# Nanobody swaps against a DUF4156 domain-containing protein

Target, a DUF4156 domain-containing protein from Gammaproteobacteria: MKKIIAGLALTLITSVSYAETFSCTTYSDGKAAEEKQKVNASKKAVAESKAASRLKKAGVKFDYVDCK

Starting nanobody, numbered sequentially along the chain: QVQLVESGGGLVQAGGSLRLSCAASGRTDSIYANGWFRQAPGKEREFVAAIAWISDTTYYADSVKGRFTISRDNAKNTVYLQMNSLKPEDTAVYYCAAGTRRGGRLTVANTYDYWGQGTQVTVSS

Co-folded model of the target and the binder:
């Protein structure tokens, strides 16, 4: 039998974990804060959760964050 | 699409309490804020209370501060308005609202793109 097993090289089962740096804007009472947070996360929703958590711990009043 | 259904309205004597519920269904993961508004006969719809989902920041109209409390139960996709020390001036149809677009003030009706059918609250003297 020829080297059919060589075709298994594509079974690399590494979960590719990547993070981007998101720029997160804080909104309160319809106004965007001038200072933005930089947050490393795998996707927008995770970045927004992290940014919101930091604001809560700091006691900052805000409505929501929007990360890009 | 989001659907909102209010419940809990009714007739109550002044000084009494009611708890309104607003059950959300459909694309509820897109909701970032909820509001309660009310409209008495012959009057414009007015803001009552709002809550931002991620921050839990709340807003209240001055006329209800200290008497009304907005809250939510994430597991049930339900927002509540606890109304205490009710006055005849609180008589109105109460509307639940949901906002799915960011950038607006939570105290203004134009911020909200989904609305319930309303539930009547009547406070007798």
């Amino acid at each position: 039998m020829k080297k059919i097993i060589a075709g298994l090289a594509l079974t690399l089962i590494t979960s590719v974990s990547y993070a981007e740096t998101f720029s997160c804007t804080t909104y309160s009472d319809g106004k965007a804060a001038e200072e933005k947070q930089k947050v490393n996360a795998s996707k927008k929703a995770v970045a927004e959760s992290k940014a919101a958590s930091r604001l809560k711990k700091a006691g900052v009043k805000f409505d929501y964050v929007d990360c890009k | 699409q989001v659907q909102l259904v209010e419940s809990g309205g009714g007739l109550v004597q002044a000084g009494g309490s009611l708890r309104l519920s607003c059950a959300a269904s459909g694309r509820t993961d897109s909701i970032y804020a909820n509001g309660w508004f009310r409209q008495a006969p012959g009057k414009e719809r007015e803001f009552v209370a709002a809550i931002a989902w991620i921050s839990d920041t709340t807003y209240y109209a001055d006329s209800v501060k200290g008497r009304f409390t907005i809250s939510r139960d994430n597991a049930k996709n339900t927002v509540y308005l606890q109304m205490n020390s009710l006055k005849p001036e609180d008589t109105a149809v109460y509307y639940c609202a949901a906002g799915t677009r960011r950038g607006g003030r939570l105290t203004v009706a134009n911020t909200y793109d989904y609305w319930g059918q309303g539930t009547q609250v009547t406070v007798s003297s």

All structures and outcomes here are computed predictions, and none has been confirmed by experiment.

## Ala52 to Arg and Thr57 to Tyr

Up, down or flat: how do these CDR2 swaps affect predicted binding?

Result: Down. Binder Ala52 originally rests against target Asp63, while binder Thr57 touches target Lys61 and hydrogen-bonds to the Phe62 backbone. The variant cannot be placed reliably, perhaps because the larger side chains crowd this surface. The starting design remains the parent sequence.

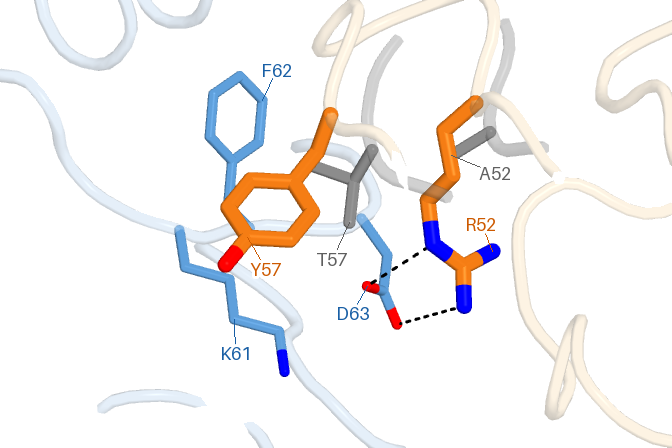
Ala52 to Arg and Thr57 to Tyr beside target Lys61, Phe62 and Asp63, with old side chains gray, new ones orange and target residues blue. These views use one predicted model apiece and draw its polar contacts as dashes; the text counts only contacts that most of the models share.

## Tyr32 to Lys

What is the likely effect of this CDR1 swap?

Result: Likely a gain in binding. Both side chains lie against target Tyr64. Binder Leu106 now reaches Tyr64 while binder Ile54 leaves it, and binder Ser55 loses target Asp63. This mixed exchange does not clearly explain the gain. Lys32 joins the parent sequence.

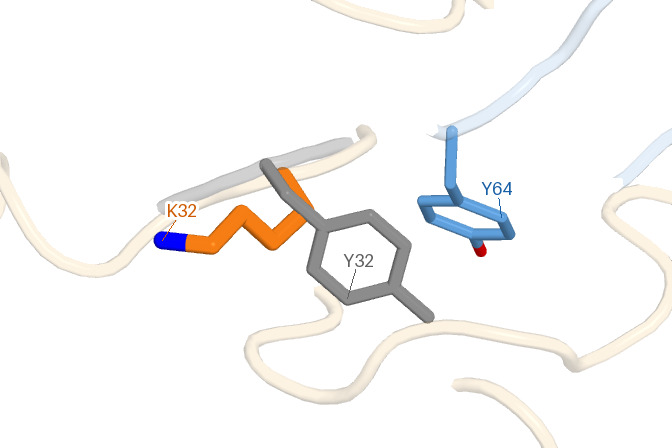
Tyr32 to Lys beside target Tyr64.

## Ile54 to Met

Is this CDR2 swap predicted to hurt binding?

Result: No, it is predicted to help. Methionine keeps isoleucine's contact with target Ala52 and backbone hydrogen bond to Lys56, and adds target Phe62, Tyr64 and Val65. Its flexible, unbranched chain probably fits this hydrophobic patch better. Binder Ser55 also regains target Asp63. Met54 is carried forward.

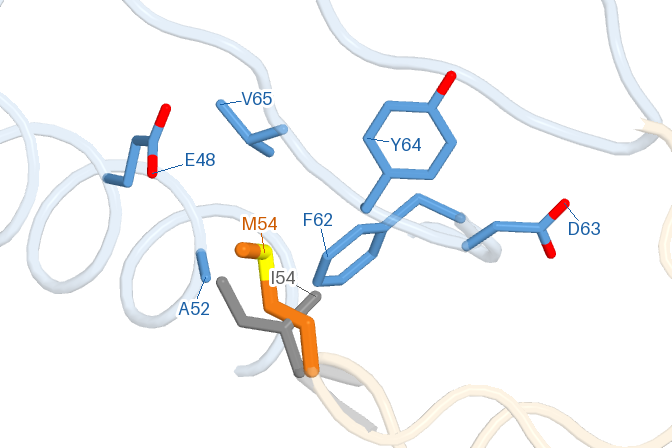
Ile54 to Met among target Ala52, Phe62, Tyr64 and Val65.

## Gly104 to Tyr and Leu106 to Val

Verdict on these CDR3 swaps?

Result: Strongly detrimental in the prediction. Where glycine only grazes target Gly30, tyrosine meets target Asp63 and Tyr64 and hydrogen-bonds to the Asp63 backbone. However, the shorter valine loses leucine's hold on Asp63, and binder Tyr59 loses target Lys61. Either swap could be responsible, and neither is kept.

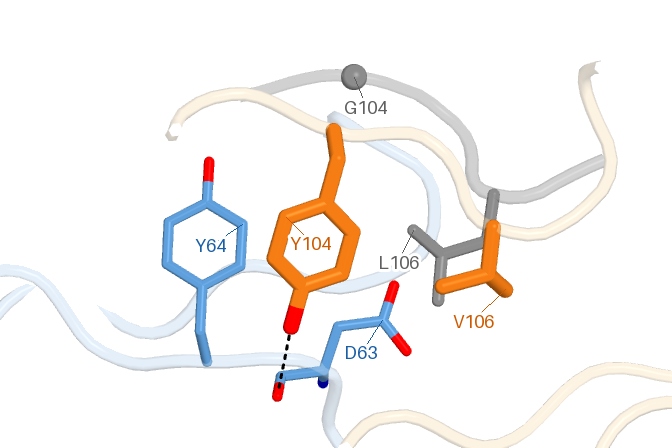
Gly104 to Tyr and Leu106 to Val near target Asp63 and Tyr64.

## Ser55 to Arg and Gly103 to Met

Does predicted binding go up, go down or stay flat with these CDR2 and CDR3 swaps?

Result: Far down. Arginine trades serine's hydrogen bonds to the target's Phe62 and Asp63 backbone for one to Val60, and lies against Lys56 and Phe62. Methionine touches target Tyr64 but loses glycine's backbone bond to it. Binder Arg102 also loses its bonds to target Glu48 and Val65. Added bulk seems to disturb both loops, and the parent sequence stays.

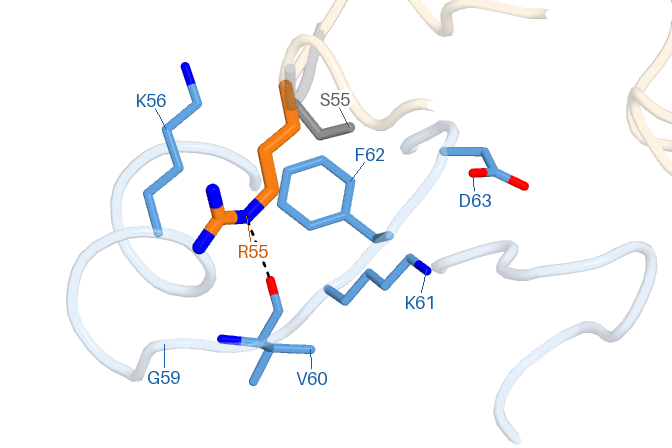
Ser55 to Arg near target Lys56, Val60, Phe62 and Asp63.

## Ser55 to Asp

What is this CDR2 swap likely to do?

Result: Likely a large loss in binding, with no dependable placement on the target. Serine's small hydroxyl group suits the backbone of target Phe62 and Asp63. Aspartate cannot donate a side-chain hydrogen bond and may be repelled by Asp63. Ser55 stays.

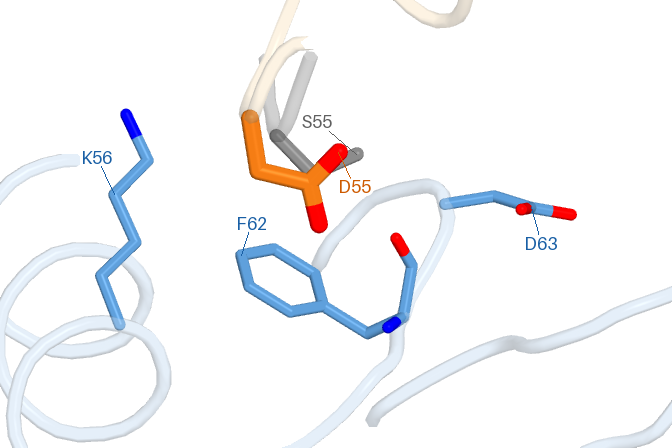
Ser55 to Asp, overlaid on the parent sequence's pose, near target Lys56, Phe62 and Asp63.

## Thr57 to Ile and Gly104 to Tyr

Would these CDR2 and CDR3 swaps be expected to harm binding?

Result: Yes, predicted binding suffers badly, and the variant's position is uncertain. Isoleucine lacks the hydroxyl of threonine, which bonds to the target's Phe62 backbone. Tyrosine adds a ring where glycine only skims target Gly30. Either could be costly, and both are dropped.

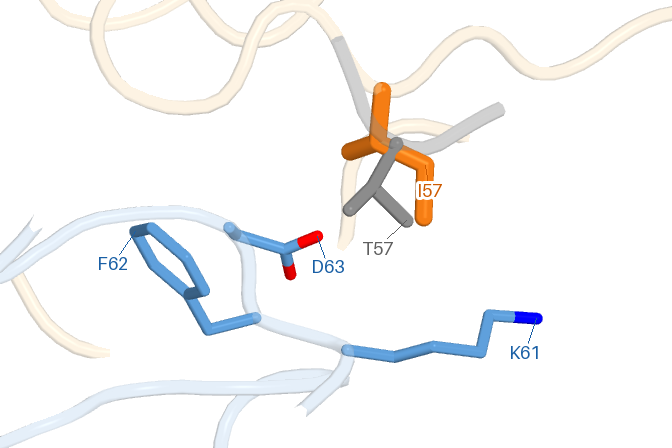
Thr57 to Ile near target Lys61, Phe62 and Asp63.

## Val108 to Asp

What is the verdict on this CDR3 swap?

Result: Neutral in the prediction. Neither side chain makes lasting contact with the target, which probably explains why a new charge matters so little. The parent sequence keeps Val108.

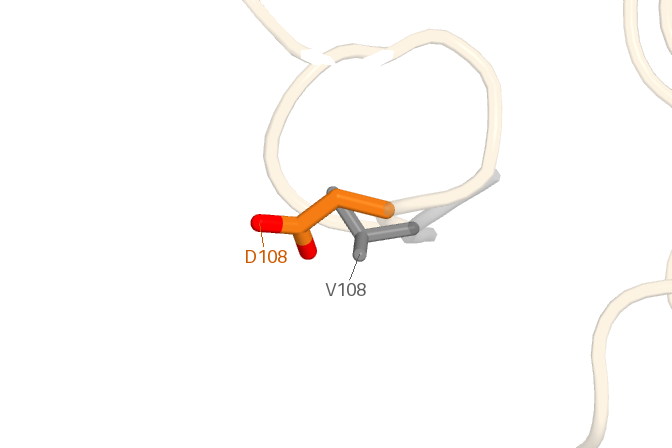
Val108 to Asp, with no target residue close enough to draw.

## Asn34 to Met and Arg102 to Tyr

Up, down or flat for predicted binding with these CDR1 and CDR3 swaps?

Result: Up. Binder position 34 makes no stable target contact either way. Arg102 forms salt bridges with target Glu48 and Asp66 but sits near the like-charged Lys44. Tyrosine lies against all three, plus target Tyr64 and Val65, and hydrogen-bonds to Glu48. A neutral ring may suit these mixed charges.

Binder Met54 shifts from target Ala52 and Phe62 toward Glu48, and binder Gly104 gains a backbone bond to target Tyr64. Both swaps enter the parent sequence, though this round cannot divide the credit.

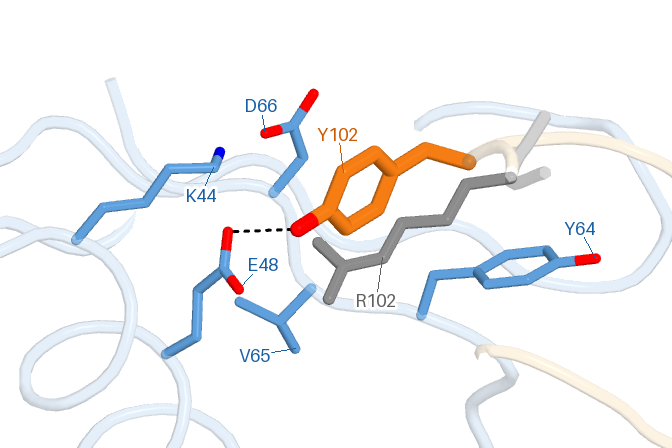
Arg102 to Tyr among target Lys44, Glu48, Tyr64, Val65 and Asp66.

## Arg105 to Tyr

What effect is this CDR3 swap likely to have?

Result: Likely a large loss in binding. Tyrosine touches target Asp29 and Gly30 but cannot reproduce arginine's salt bridge with Asp29. New hydrogen bonds from binder Tyr59 and Gly103 do not compensate, suggesting that the charge pair matters. Arg105 stays.

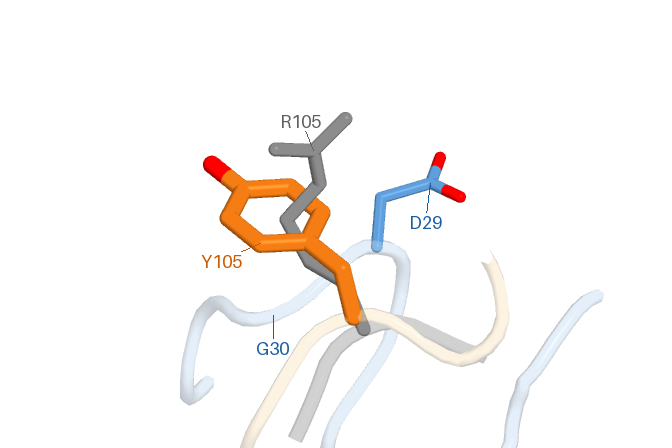
Arg105 to Tyr beside target Asp29 and Gly30.

## Ala52 to Val and Gly103 to Arg

Do these CDR2 and CDR3 swaps hurt predicted binding?

Result: Yes, severely. Valine keeps alanine's contact with target Asp63, and arginine, like glycine, only brushes target Tyr64. Meanwhile binder Tyr102 loses its packing against target Lys44, Glu48 and Val65. A side chain at 103 may displace that neighboring ring, although valine could contribute. Neither swap is kept.

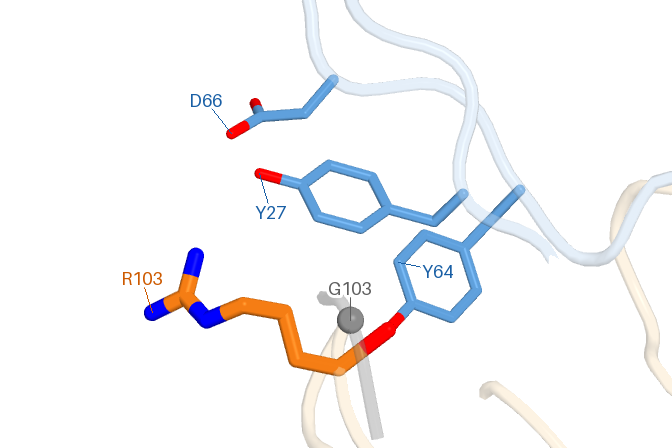
Gly103 to Arg near target Tyr27, Tyr64 and Asp66.

## Met54 to Trp and Gly104 to Val

How do these CDR2 and CDR3 swaps fare?

Result: They are predicted to be very detrimental, and no reliable complex emerges. Rigid tryptophan may not fit where methionine nestles among target Glu48, Tyr64 and Val65. Valine may restrict the loop shape that lets glycine bond to Tyr64. The parent sequence is unchanged.

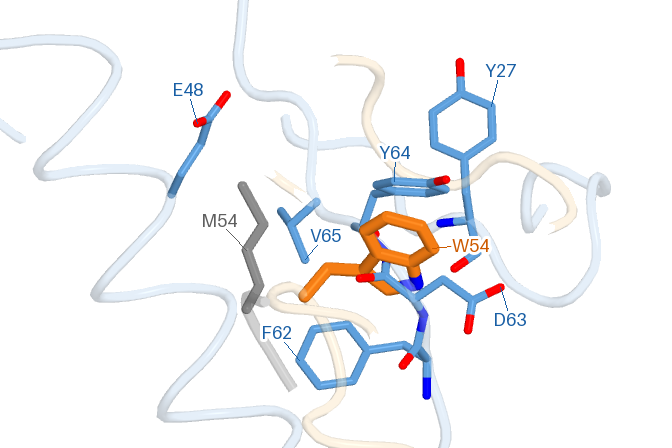
Met54 to Trp, overlaid on the parent sequence's pose, near target Glu48, Phe62, Tyr64 and Val65.

## Ala52 to Tyr and Gly103 to Ala

Which way do these CDR2 and CDR3 swaps move predicted binding: up, down or flat?

Result: Sharply down. Tyrosine adds target Tyr64 to the existing Asp63 contact, while Ala103 loses glycine's faint contacts. Binder Lys32, Met54 and Thr57 lose target Tyr64, Glu48 and Lys61, respectively. The new ring may crowd its neighbors, but neither swap is isolated. Both are dropped.

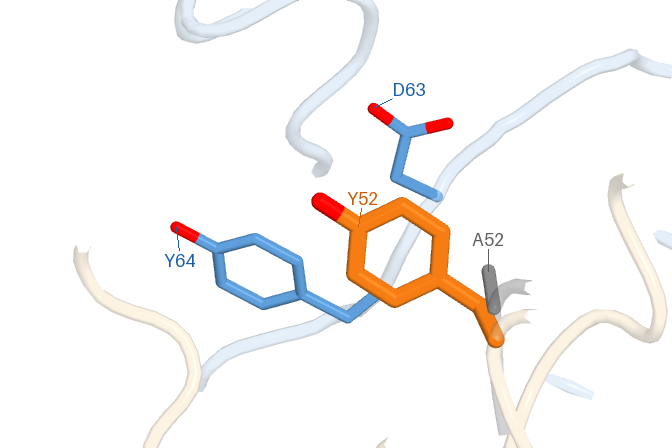
Ala52 to Tyr beside target Asp63 and Tyr64.

## Tyr59 to Phe

What is the likely outcome of this CDR2 swap?

Result: Likely a large drop in binding. Removing the hydroxyl eliminates a hydrogen bond to target Asp63. The ring now only grazes Asp63, and both it and binder Thr57 lose target Lys61, suggesting that the bond holds this edge in place. A new salt bridge between binder Asp56 and target Lys56 does not compensate. Tyr59 stays.

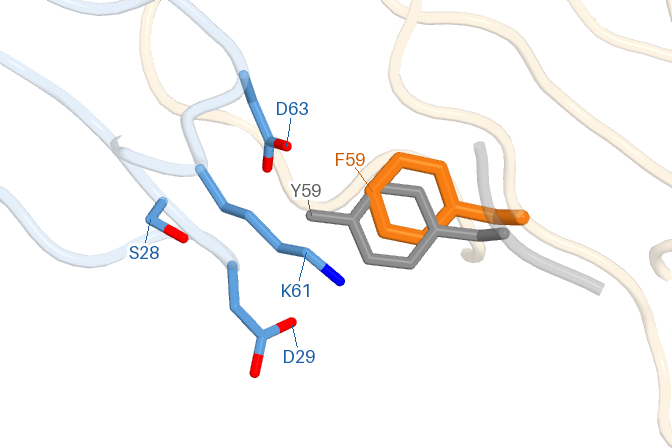
Tyr59 to Phe near target Asp29, Lys61 and Asp63.

## Tyr102 to Arg

Is this CDR3 swap expected to weaken binding?

Result: Yes, predicted binding falls steeply. Arginine touches target Tyr64 and pairs with Asp66, but gives up tyrosine's contacts with Lys44, Glu48 and Val65. Binder Gly104 and Leu106 also lose target Tyr64. Because binder Met34 is still present, this reversal points to Tyr102 as the source of their earlier joint gain. Tyr102 stays.

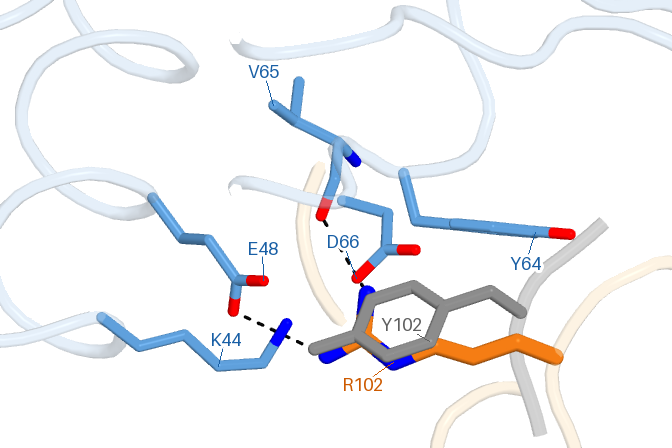
Tyr102 to Arg among target Lys44, Glu48, Tyr64, Val65 and Asp66.

## Arg101 to Ala

Verdict on this CDR3 swap?

Result: Predicted to be neutral. Both residues make only glancing contact with target Tyr64, so arginine's length and charge appear to add little here. The parent sequence keeps Arg101.

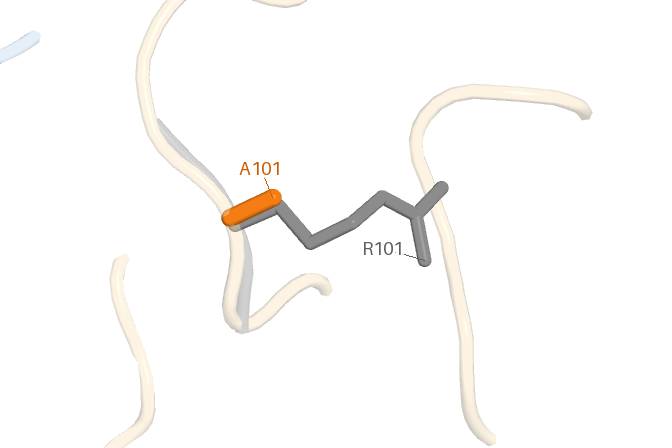
Arg101 to Ala, with no target residue close enough to draw.

## Lys32 to Ile

Up, down or flat: what does this CDR1 swap do to predicted binding?

Result: Far down. Isoleucine loses lysine's contact with target Tyr64, and the nanobody shifts. Binder Met54 moves from target Glu48 and Tyr64 toward Phe62 and loses its backbone bond to Lys56. Lysine and tyrosine both reach Tyr64, so isoleucine may be too short or awkwardly branched. Lys32 stays.

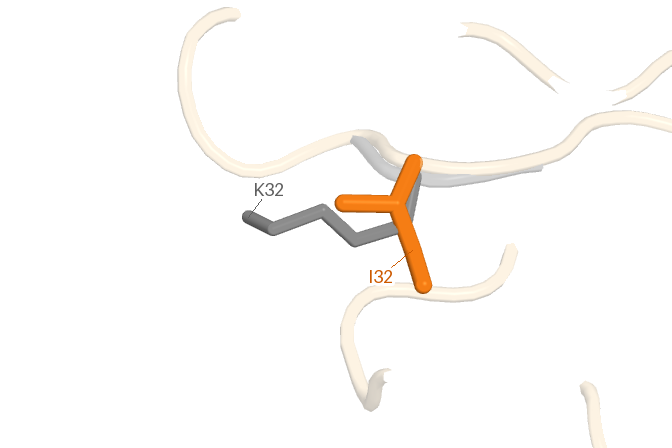
Lys32 to Ile, with the old binder overlaid on the new pose and no target residue close enough to draw.

## Gly103 to Thr and Gly104 to Arg

What are these CDR3 swaps likely to do?

Result: Likely a large loss in binding. Both new side chains only skim the target around Tyr64 and Val65, and Gly104's backbone bond to Tyr64 disappears. Binder Tyr102 loses target Lys44 and its hydrogen bond to Glu48. The loop may need glycine's flexibility to seat that ring. Neither swap is kept.

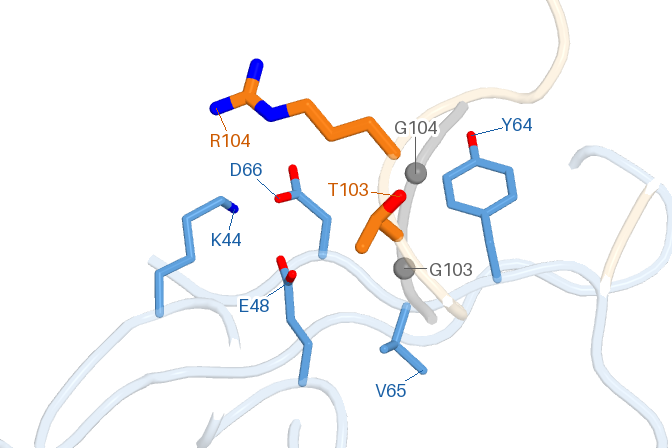
Gly103 to Thr and Gly104 to Arg, with the old binder overlaid on the new pose, near target Glu48, Tyr64 and Val65.

## The best design

The best design carries Tyr32 to Lys, Asn34 to Met, Ile54 to Met and Arg102 to Tyr. It is predicted to bind far better than the starting nanobody, with moderate confidence in the modelled interface.

Final sequence: QVQLVESGGGLVQAGGSLRLSCAASGRTDSIKAMGWFRQAPGKEREFVAAIAWMSDTTYYADSVKGRFTISRDNAKNTVYLQMNSLKPEDTAVYYCAAGTRYGGRLTVANTYDYWGQGTQVTVSS

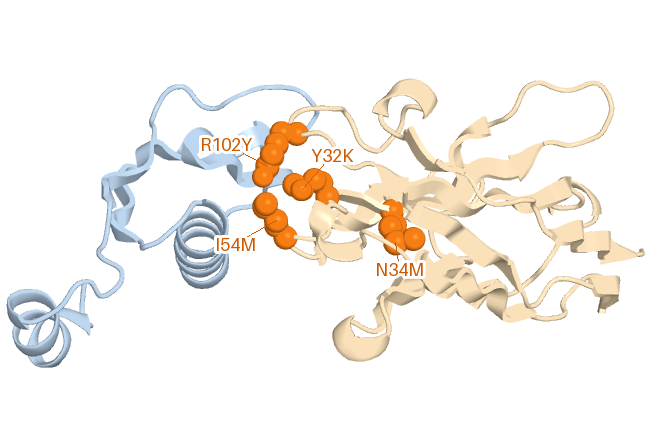
The whole final complex, with the target pale blue, the binder pale orange and side chains that differ from the start as orange spheres.

## What this target wants from a binder

The predictions favor a binder that surrounds the target strand from Asp63 to Asp66, especially Tyr64. That calls for a long lysine at binder position 32, a flexible methionine at 54, and a tyrosine at 102 that also reaches target Lys44 and Glu48. Binder Leu106 adds packing against target Asp63 and Tyr64.

Along the edge, they favor hydroxyl groups: binder Ser55 and Thr57 for the target's Phe62 backbone, and binder Tyr59 for target Asp63. Binder Arg105 supplies a positive partner for target Asp29.

They disfavor isoleucine at binder position 32, charge at 55, phenylalanine at 59, arginine at 102 and tyrosine at 105. Enlarging binder Ala52, Gly103 or Gly104 consistently accompanies a predicted loss, although these positions, like 57 and 106, change only in paired swaps. Binder positions 101 and 108 tolerate the swaps tried, and Met34 shows no benefit of its own.